Substitutions in a minibinder against a Rhodobacterales Tat pathway signal sequence domain protein

Our target is a Tat pathway signal sequence domain protein from Rhodobacterales, or possibly one domain of it.

Target sequence: MRQLCAILVAGLATPPLATPALAEAPAPALGLELNTVTEAEGACRLTFLAENALGADLDALVLEAVLFTTQGTVDRLTLFDFGALPAGRPRVRQFDVDGMSCDALGQVLVNGATECAGTGLAPGACIEALRLSSRTGVEVAG

Starting binder sequence: MEFDFEEFLKYNPDAEYFRGYDVEGKKYRVNGRDVYVYTFYNDDEVSMAVVEDGKLVRFERFR

The two are predicted to dock like this:
Amino acid sequence: MRQLCAILVAGLATPPLATPALAEAPAPALGLELNTVTEAEGACRLTFLAENALGADLDALVLEAVLFTTQGTVDRLTLFDFGALPAGRPRVRQFDVDGMSCDALGQVLVNGATECAGTGLAPGACIEALRLSSRTGVEVAG
Amino acid sequence: MEFDFEEFLKYNPDAEYFRGYDVEGKKYRVNGRDVYVYTFYNDDEVSMAVVEDGKLVRFERFR
């Protein structure tokens, strides 16, 4: 009676070299941190650290702002022109609030963007991705 | 809250200039008060108004 040897092919069960599923791209973000406030010859100088993580260069960013006093009254309306912000590179931008001491400034309210210009960016992309913070006693909200 | 241009114009007659402009408005809660910020704009011009308790508090024309 013939015995057939079962050939145990210990298979190379190669898992395919599984490409891990490509990580989803991070959500777009435009980080603006009020890093310092400095008295500058009758003005309060606001120093922002801007980080464009939108995934595209900004050719122009202009933000609408309302400045409140520490007593909660509207001091002024202004535009902050951040200029061009290359993707993935932190930038420092400074703005002088003339005729105001830093001790009198209570809050910066970012209302919107009059300019959010970049190739492949929808007009609302900057505001939708906005991430505001402050390292100072001056609140930044929006 | 819908922006009422005719009511705004009663107290700000120079604002007739902005008739037909695009207007965006946002509401904020600041120090227990409602604050409304309106932006009037077209291709090249931006103006902002702040309204508190139904009254114009500040208006600025930038361009």

Every structure and outcome here is computed, so helping and hurting refer to a predicted interface and not to a measured affinity.

We begin with V50D, in the binder's third strand, and it is expected to hurt badly. In the starting design, our first parent, Val50 rests against the target's Val66 and Leu77. With aspartate there, the binder cannot be placed reliably. The likely reason is the cost of burying a charge among hydrophobic side chains. We keep the parent.

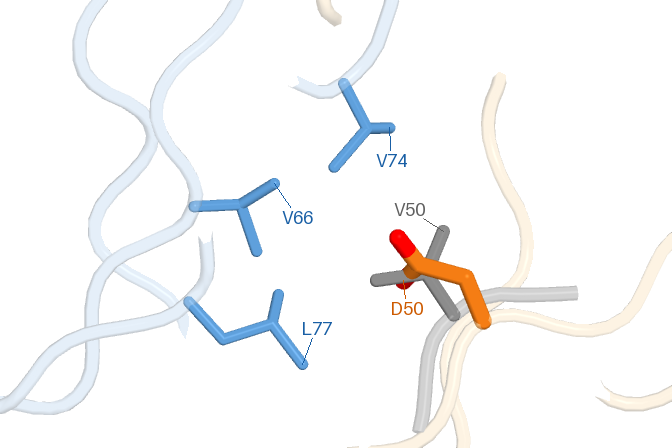
V50D laid onto the parent's pose, with the old side chain gray, the new one orange, and target residues Val66, Val74 and Leu77 blue. Dashes in these pictures mark polar contacts in a single prediction; the description keeps to bonds found in a majority of the models.

E52Q, on the same strand, is expected to make little difference. Glu52 only grazes the target's Phe68 and Val74, whereas glutamine, whose amide can donate a hydrogen bond, makes one to the backbone of target Gly72. Binder Val35 also picks up Phe68, but binder Arg58 loses its bond to the Val74 backbone. Gains and losses may cancel, and the parent stays.

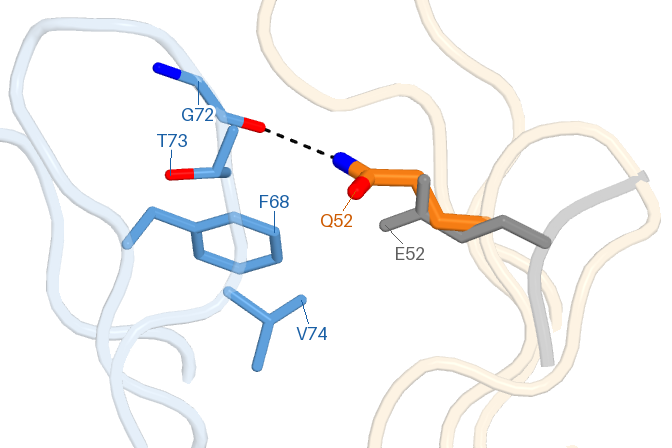
E52Q beside target Phe68, Gly72, Thr73 and Val74.

Now take K26G/M48R/R58L, which is expected to hurt a great deal. In the parent, Lys26 bonds to the backbone of target Asn111, Met48 lies against target Glu64 and Leu77, and Arg58 bonds to the target backbone at Val74 and Asp75. The variant has no dependable pose, and with all three sites disturbed together, we cannot divide the blame.

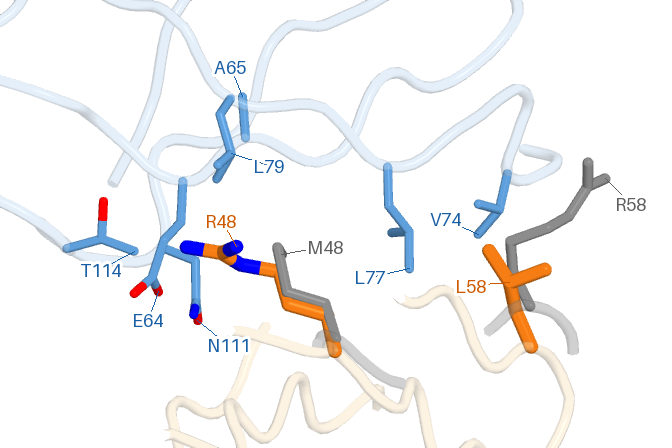
M48R and R58L laid onto the parent's pose, near target Glu64, Val74, Leu77 and Asn111.

N31L/M48I/V50T is also expected to hurt severely. Binder Asn31, in a loop, hardly reaches target Gly72, while Met48 and Val50 both cover target Leu77. Isoleucine branches near the backbone and threonine brings a hydroxyl to a hydrophobic patch, so either might spoil the fit, but there is no trustworthy complex to check.

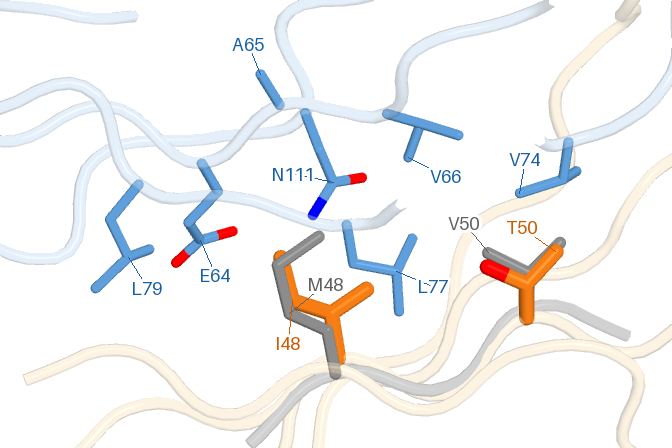
M48I and V50T on the parent's pose, with target Glu64, Val66 and Leu77.

Next comes N31K/V50A/E52Q, and this is expected to help. Where asparagine only brushed Gly72, the longer Lys31 lies along the target's loop at Thr70, Gln71 and Gly72. Ala50 keeps target Leu77 and trades Val66 for Val74. Gln52 bonds to the backbone of both Gly72 and Val74. Elsewhere, binder Val35, Met48 and Arg58 gain packing against target Phe68, Asn111 and Asp75, respectively. Perhaps the smaller alanine lets the sheet settle while the polar side chains hold the loop. E52Q alone was neutral, and no single substitution can take the credit. This variant becomes the parent.

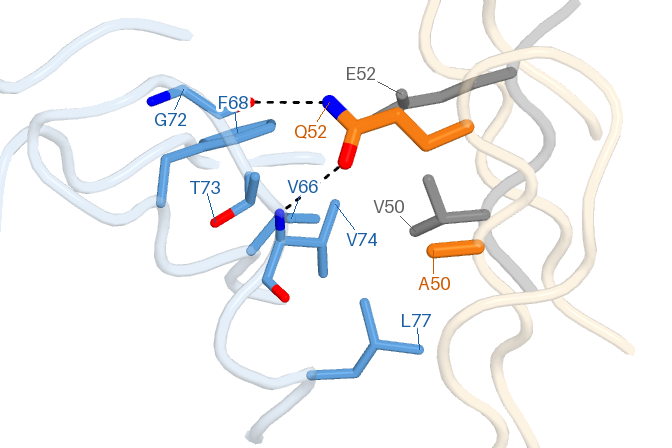
V50A and E52Q among target Val66, Phe68, Gly72, Val74 and Leu77.

On that new parent, S47V/V51I/R58A is expected neither to help nor to hurt. Binder positions 47 and 51 have no stable contact with the target before or after. Arg58 runs along target residues Val74 to Leu77 and bonds to the Asp75 backbone, and alanine retains only Leu77. Binder Phe62 also loses Leu77, and binder Arg63 loses a salt bridge to target Glu115. Those contacts appear dispensable here, but nothing is carried forward.

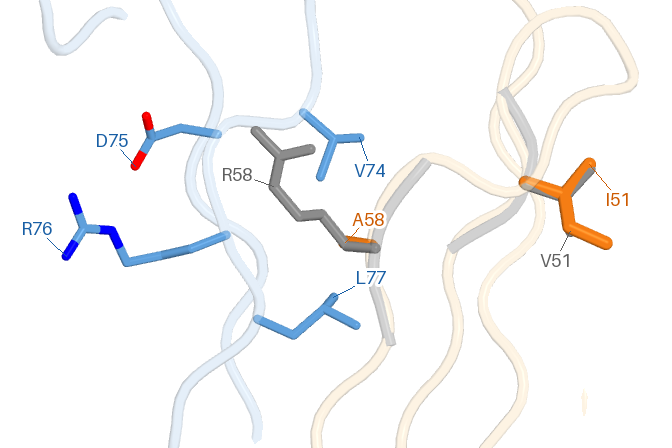
R58A and V51I, with target Val74, Asp75, Arg76 and Leu77.

F18L, in a binder loop, is expected to help. Neither phenylalanine nor leucine steadily touches the target, and the only contact change is the loss of that Arg63 salt bridge. The contacts do not explain the gain, though leucine might suit the binder's own fold better. Leu18 joins the parent.

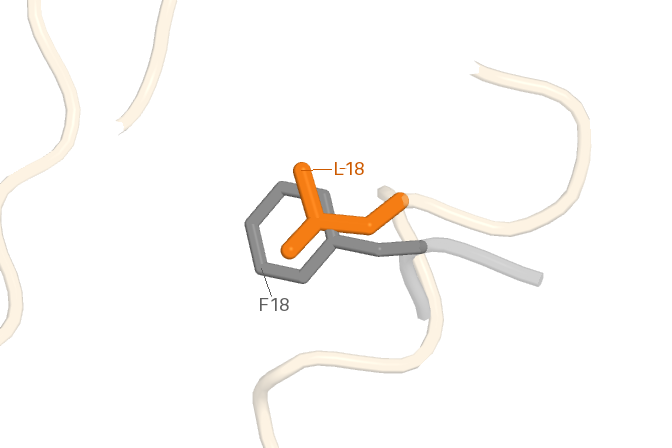
F18L, with no target residue close enough to be drawn.

With L9K/K27Y/R33H, we have a variant expected to hurt greatly. In the parent, Leu9 in the helix and Lys27 in the first strand make no lasting target contact, and Arg33 merely skims the target's loop from Gln71 to Thr73. Yet no convincing pose emerges. The damage may lie within the binder, and we set the variant aside.

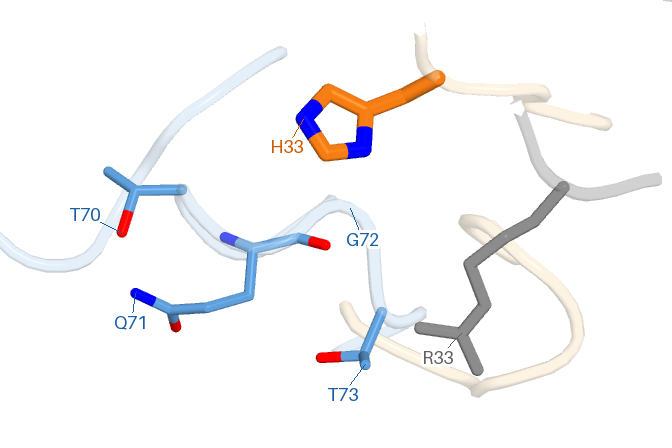
R33H laid onto the parent's pose, beside target Thr70, Gln71, Gly72 and Thr73.

What about R58A alone? It is expected to leave things much as they are. Alanine still touches target Leu77, giving up arginine's packing on Val74 and Arg76 and its bond to the Asp75 backbone. So a side chain can look busy at an interface and add little to the prediction. The parent retains Arg58.

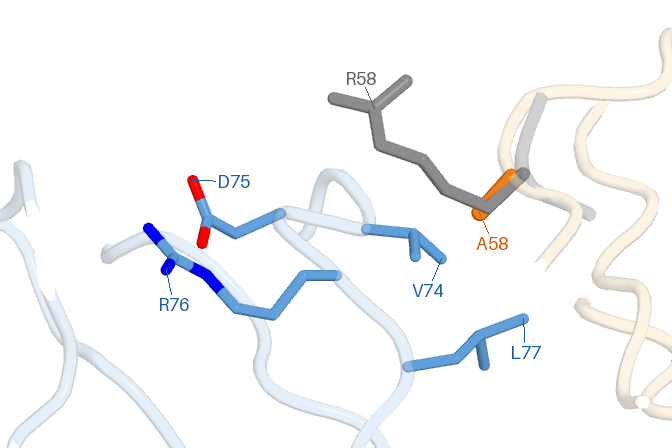
R58A opposite target Val74, Asp75, Arg76 and Leu77.

K27Y by itself is expected to hurt badly. Although Lys27 has no steady target contact, replacing it leaves the binder without a reliable placement, which could account for the earlier result with L9K/K27Y/R33H. Its neighbors Lys26 and Tyr28 both engage target Asn111, so tyrosine may unsettle the strand that presents them, though the contacts cannot confirm that. Lysine stays.

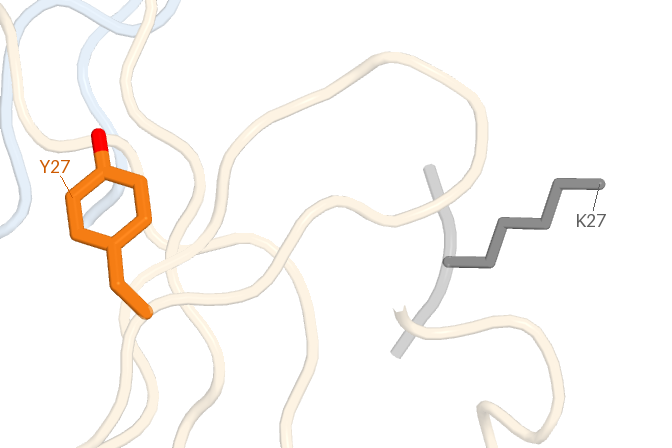
K27Y on the parent's pose, with no target residue near enough to show.

The combination Q52R/R58A/F59Y is expected to hurt heavily. Arg52 keeps the bond to target Gly72 and touches Thr73, but lacks glutamine's bond to the Val74 backbone, and binder Lys31 loses target Thr70. Ala58 again holds only target Leu77, which position 59 scarcely reaches with either ring. Since R58A alone was neutral, a poorer hold on the target's loop is a reasonable inference, although Q52R is not isolated.

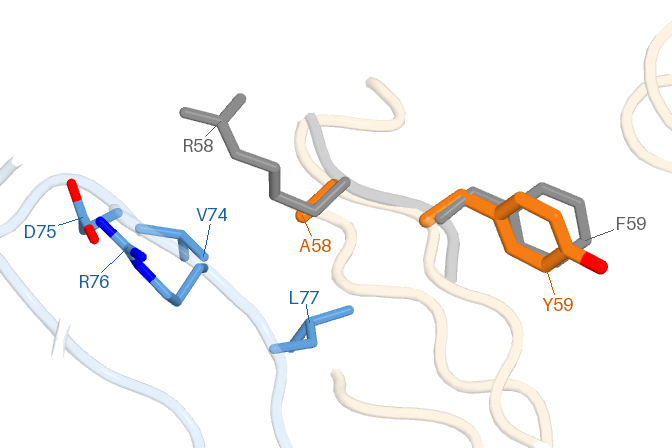
R58A and F59Y near target Val74, Asp75, Arg76 and Leu77.

Turning to M48I/E60L/F62V, we expect it to hurt by a wide margin. All three parent residues touch target Leu77, with Met48 also reaching Glu64 and Asn111, and Phe62 reaching Thr78 and Leu79. The replacements are all hydrophobic, yet the variant finds no credible pose. Reach and shape probably matter here as well as hydrophobicity.

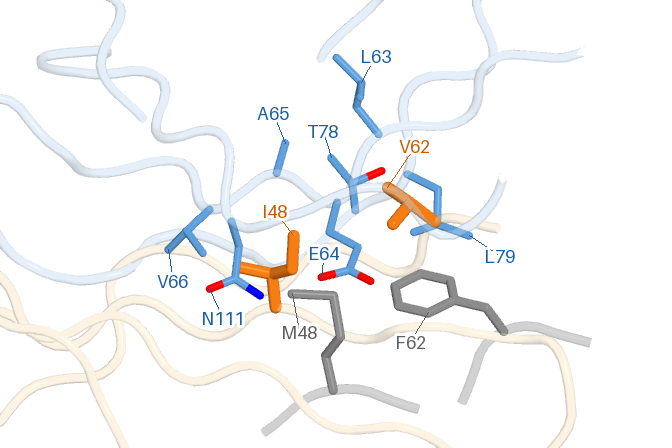
M48I and F62V laid onto the parent's pose, with target Glu64, Thr78, Leu79 and Asn111.

K31R/V46Y/R58A is expected to hurt. Arg31 touches only Gly72 of the target loop that lysine followed, and Ala58 keeps only target Leu77. Tyr46 preserves valine's contact with target Thr114 and adds packing and a hydrogen bond to Glu64. Meanwhile, binder Thr39 loses its bonds to target Glu64 and Asn111. The tyrosine may displace an existing polar network, but the reduced loop contact could be just as responsible.

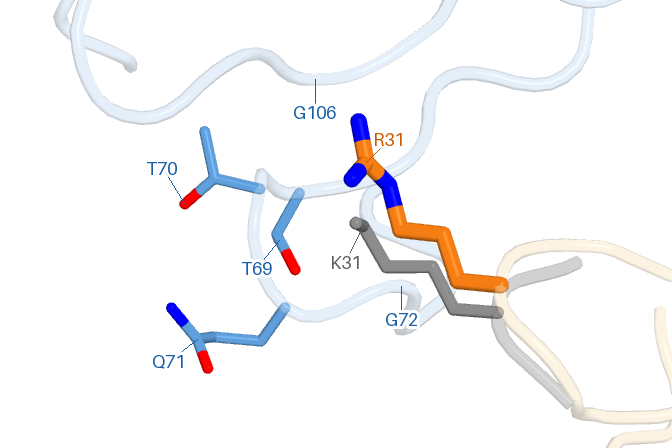
K31R beside target Thr70, Gln71 and Gly72.

The single substitution F62A, in the fourth strand, is expected to hurt too. The phenylalanine spans target Leu77, Thr78 and Leu79, while alanine reaches just Leu79. Binder Lys31 and Arg58 also lose target Gln71 and Arg76, respectively, and the return of Arg63's salt bridge to target Glu115 does not compensate. This suggests that the ring's broad coverage is useful, and the parent keeps it.

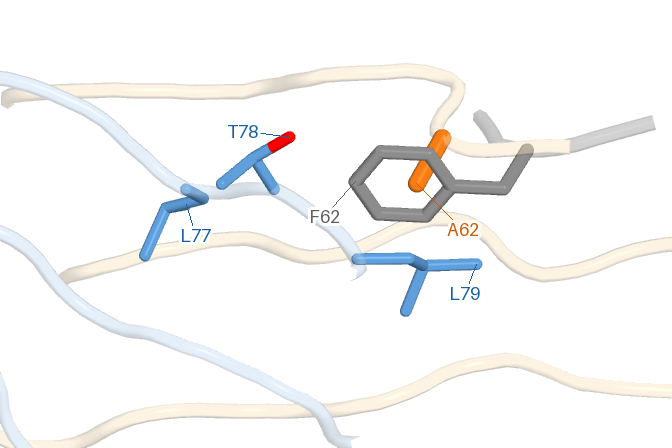
F62A against target Leu77, Thr78 and Leu79.

Consider K31H/R33G/F62V, which is expected to hurt a lot. His31 only grazes target Gly72, Gly33 gives up arginine's faint contact with the same loop, and Val62 holds target Thr78 and Leu79 but misses Leu77. Binder Arg63 gains target Leu79 and Glu115, while Arg58 loses target Arg76. Thinning the contacts at both the loop and the strand plausibly explains the large drop.

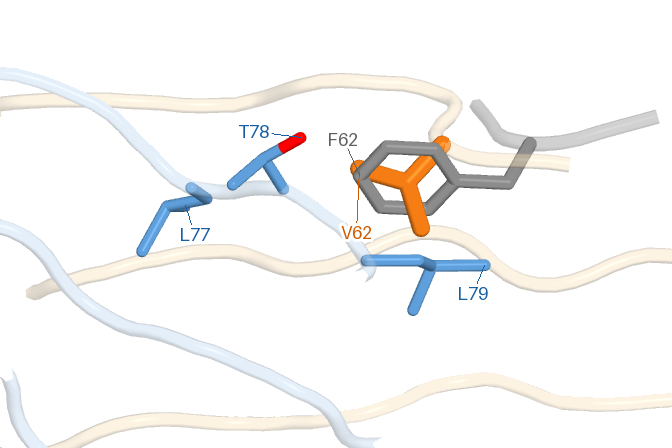
F62V facing target Leu77, Thr78 and Leu79.

For A15R/M48I/K55D, the expectation is that it hurts severely. Binder positions 15 and 55 make no steady target contact in either form. Ile48 keeps target Glu64 and Leu77 but loses Asn111, and binder Phe62 slips off Leu77, although binder Arg33 gains a bond to target Thr73. Isoleucine's shorter reach is one suspect, and the charge changes could also matter.

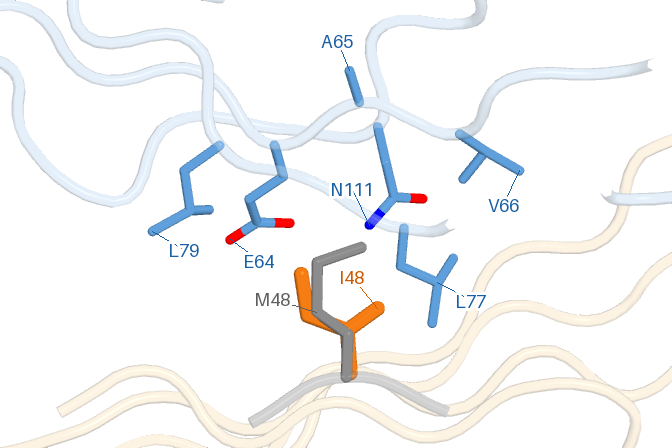
M48I among target Glu64, Val66, Leu77 and Asn111.

V30S/M48Q/E60D is expected to hurt greatly. In the parent, Val30 sits against target Phe68, Met48 spans target Glu64, Leu77 and Asn111, and Glu60 leans on Leu77. The variant cannot be positioned with confidence. Making two of these side chains polar and shortening the third probably removes nonpolar surface that the target's strands favor.

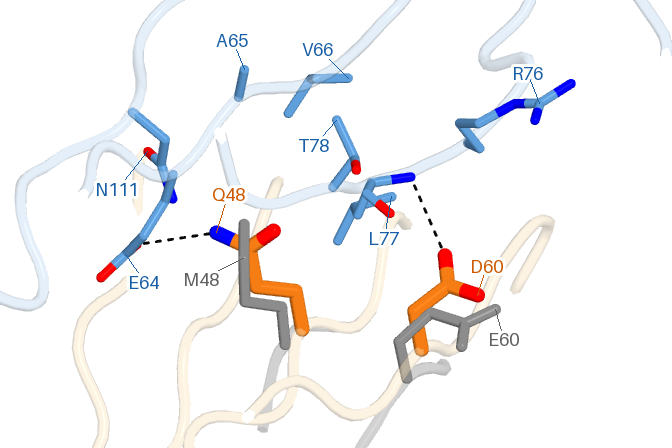
M48Q and E60D on the parent's pose, near target Glu64, Leu77 and Asn111.

E24K, in the first strand, is expected to be about neutral. Neither glutamate nor lysine consistently touches the target, which may be why the charge reversal is tolerated. The parent is unchanged.

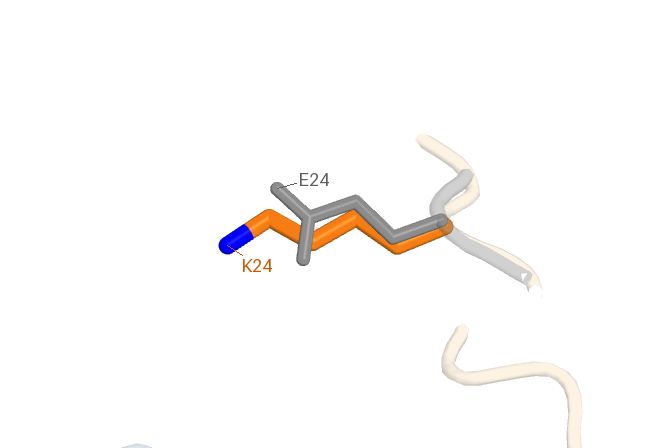
E24K, with no target residue within drawing range.

The best design overall therefore carries F18L/N31K/V50A/E52Q. Together these substitutions are expected to help greatly relative to the start, and the interface is predicted with confidence.

Final binder sequence: MEFDFEEFLKYNPDAEYLRGYDVEGKKYRVKGRDVYVYTFYNDDEVSMAAVQDGKLVRFERFR

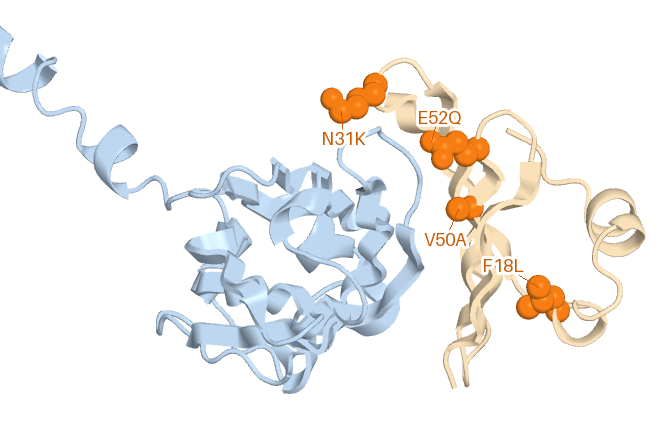
The whole final complex, with the target pale blue, the binder pale orange, and the side chains changed by F18L/N31K/V50A/E52Q as orange spheres.

So what does this target want from a binder? The predictions favor a sheet that covers its hydrophobic residues with well-fitted nonpolar side chains. Binder Val30 and Val35 meet target Phe68, Val37 meets Val66, and Val57 meets Val74. Around target Leu77, they favor a small nonpolar residue at binder position 50, a broad ring at 62, and apparently the long, flexible methionine at 48. Every variant replacing Met48 fares far worse, though none changes it alone.

Around that core, the predictions favor polar side chains that reach specific partners. Binder Lys31 follows the target's loop and Gln52 bonds to its backbone, a pair that helps in company with Ala50. Binder Lys26, Tyr28 and Thr39 bond to target Asn111, and Thr39 also to Glu64. Binder Arg58 can shrink to alanine with little predicted effect.

The predictions argue against an acidic residue at binder position 50 and against trimming Phe62, and less directly against polar replacements at 30 and 48 or a bulky residue at 46. They also respond to binder residues with no steady target contact, favoring leucine over phenylalanine at 18 and lysine over tyrosine at 27.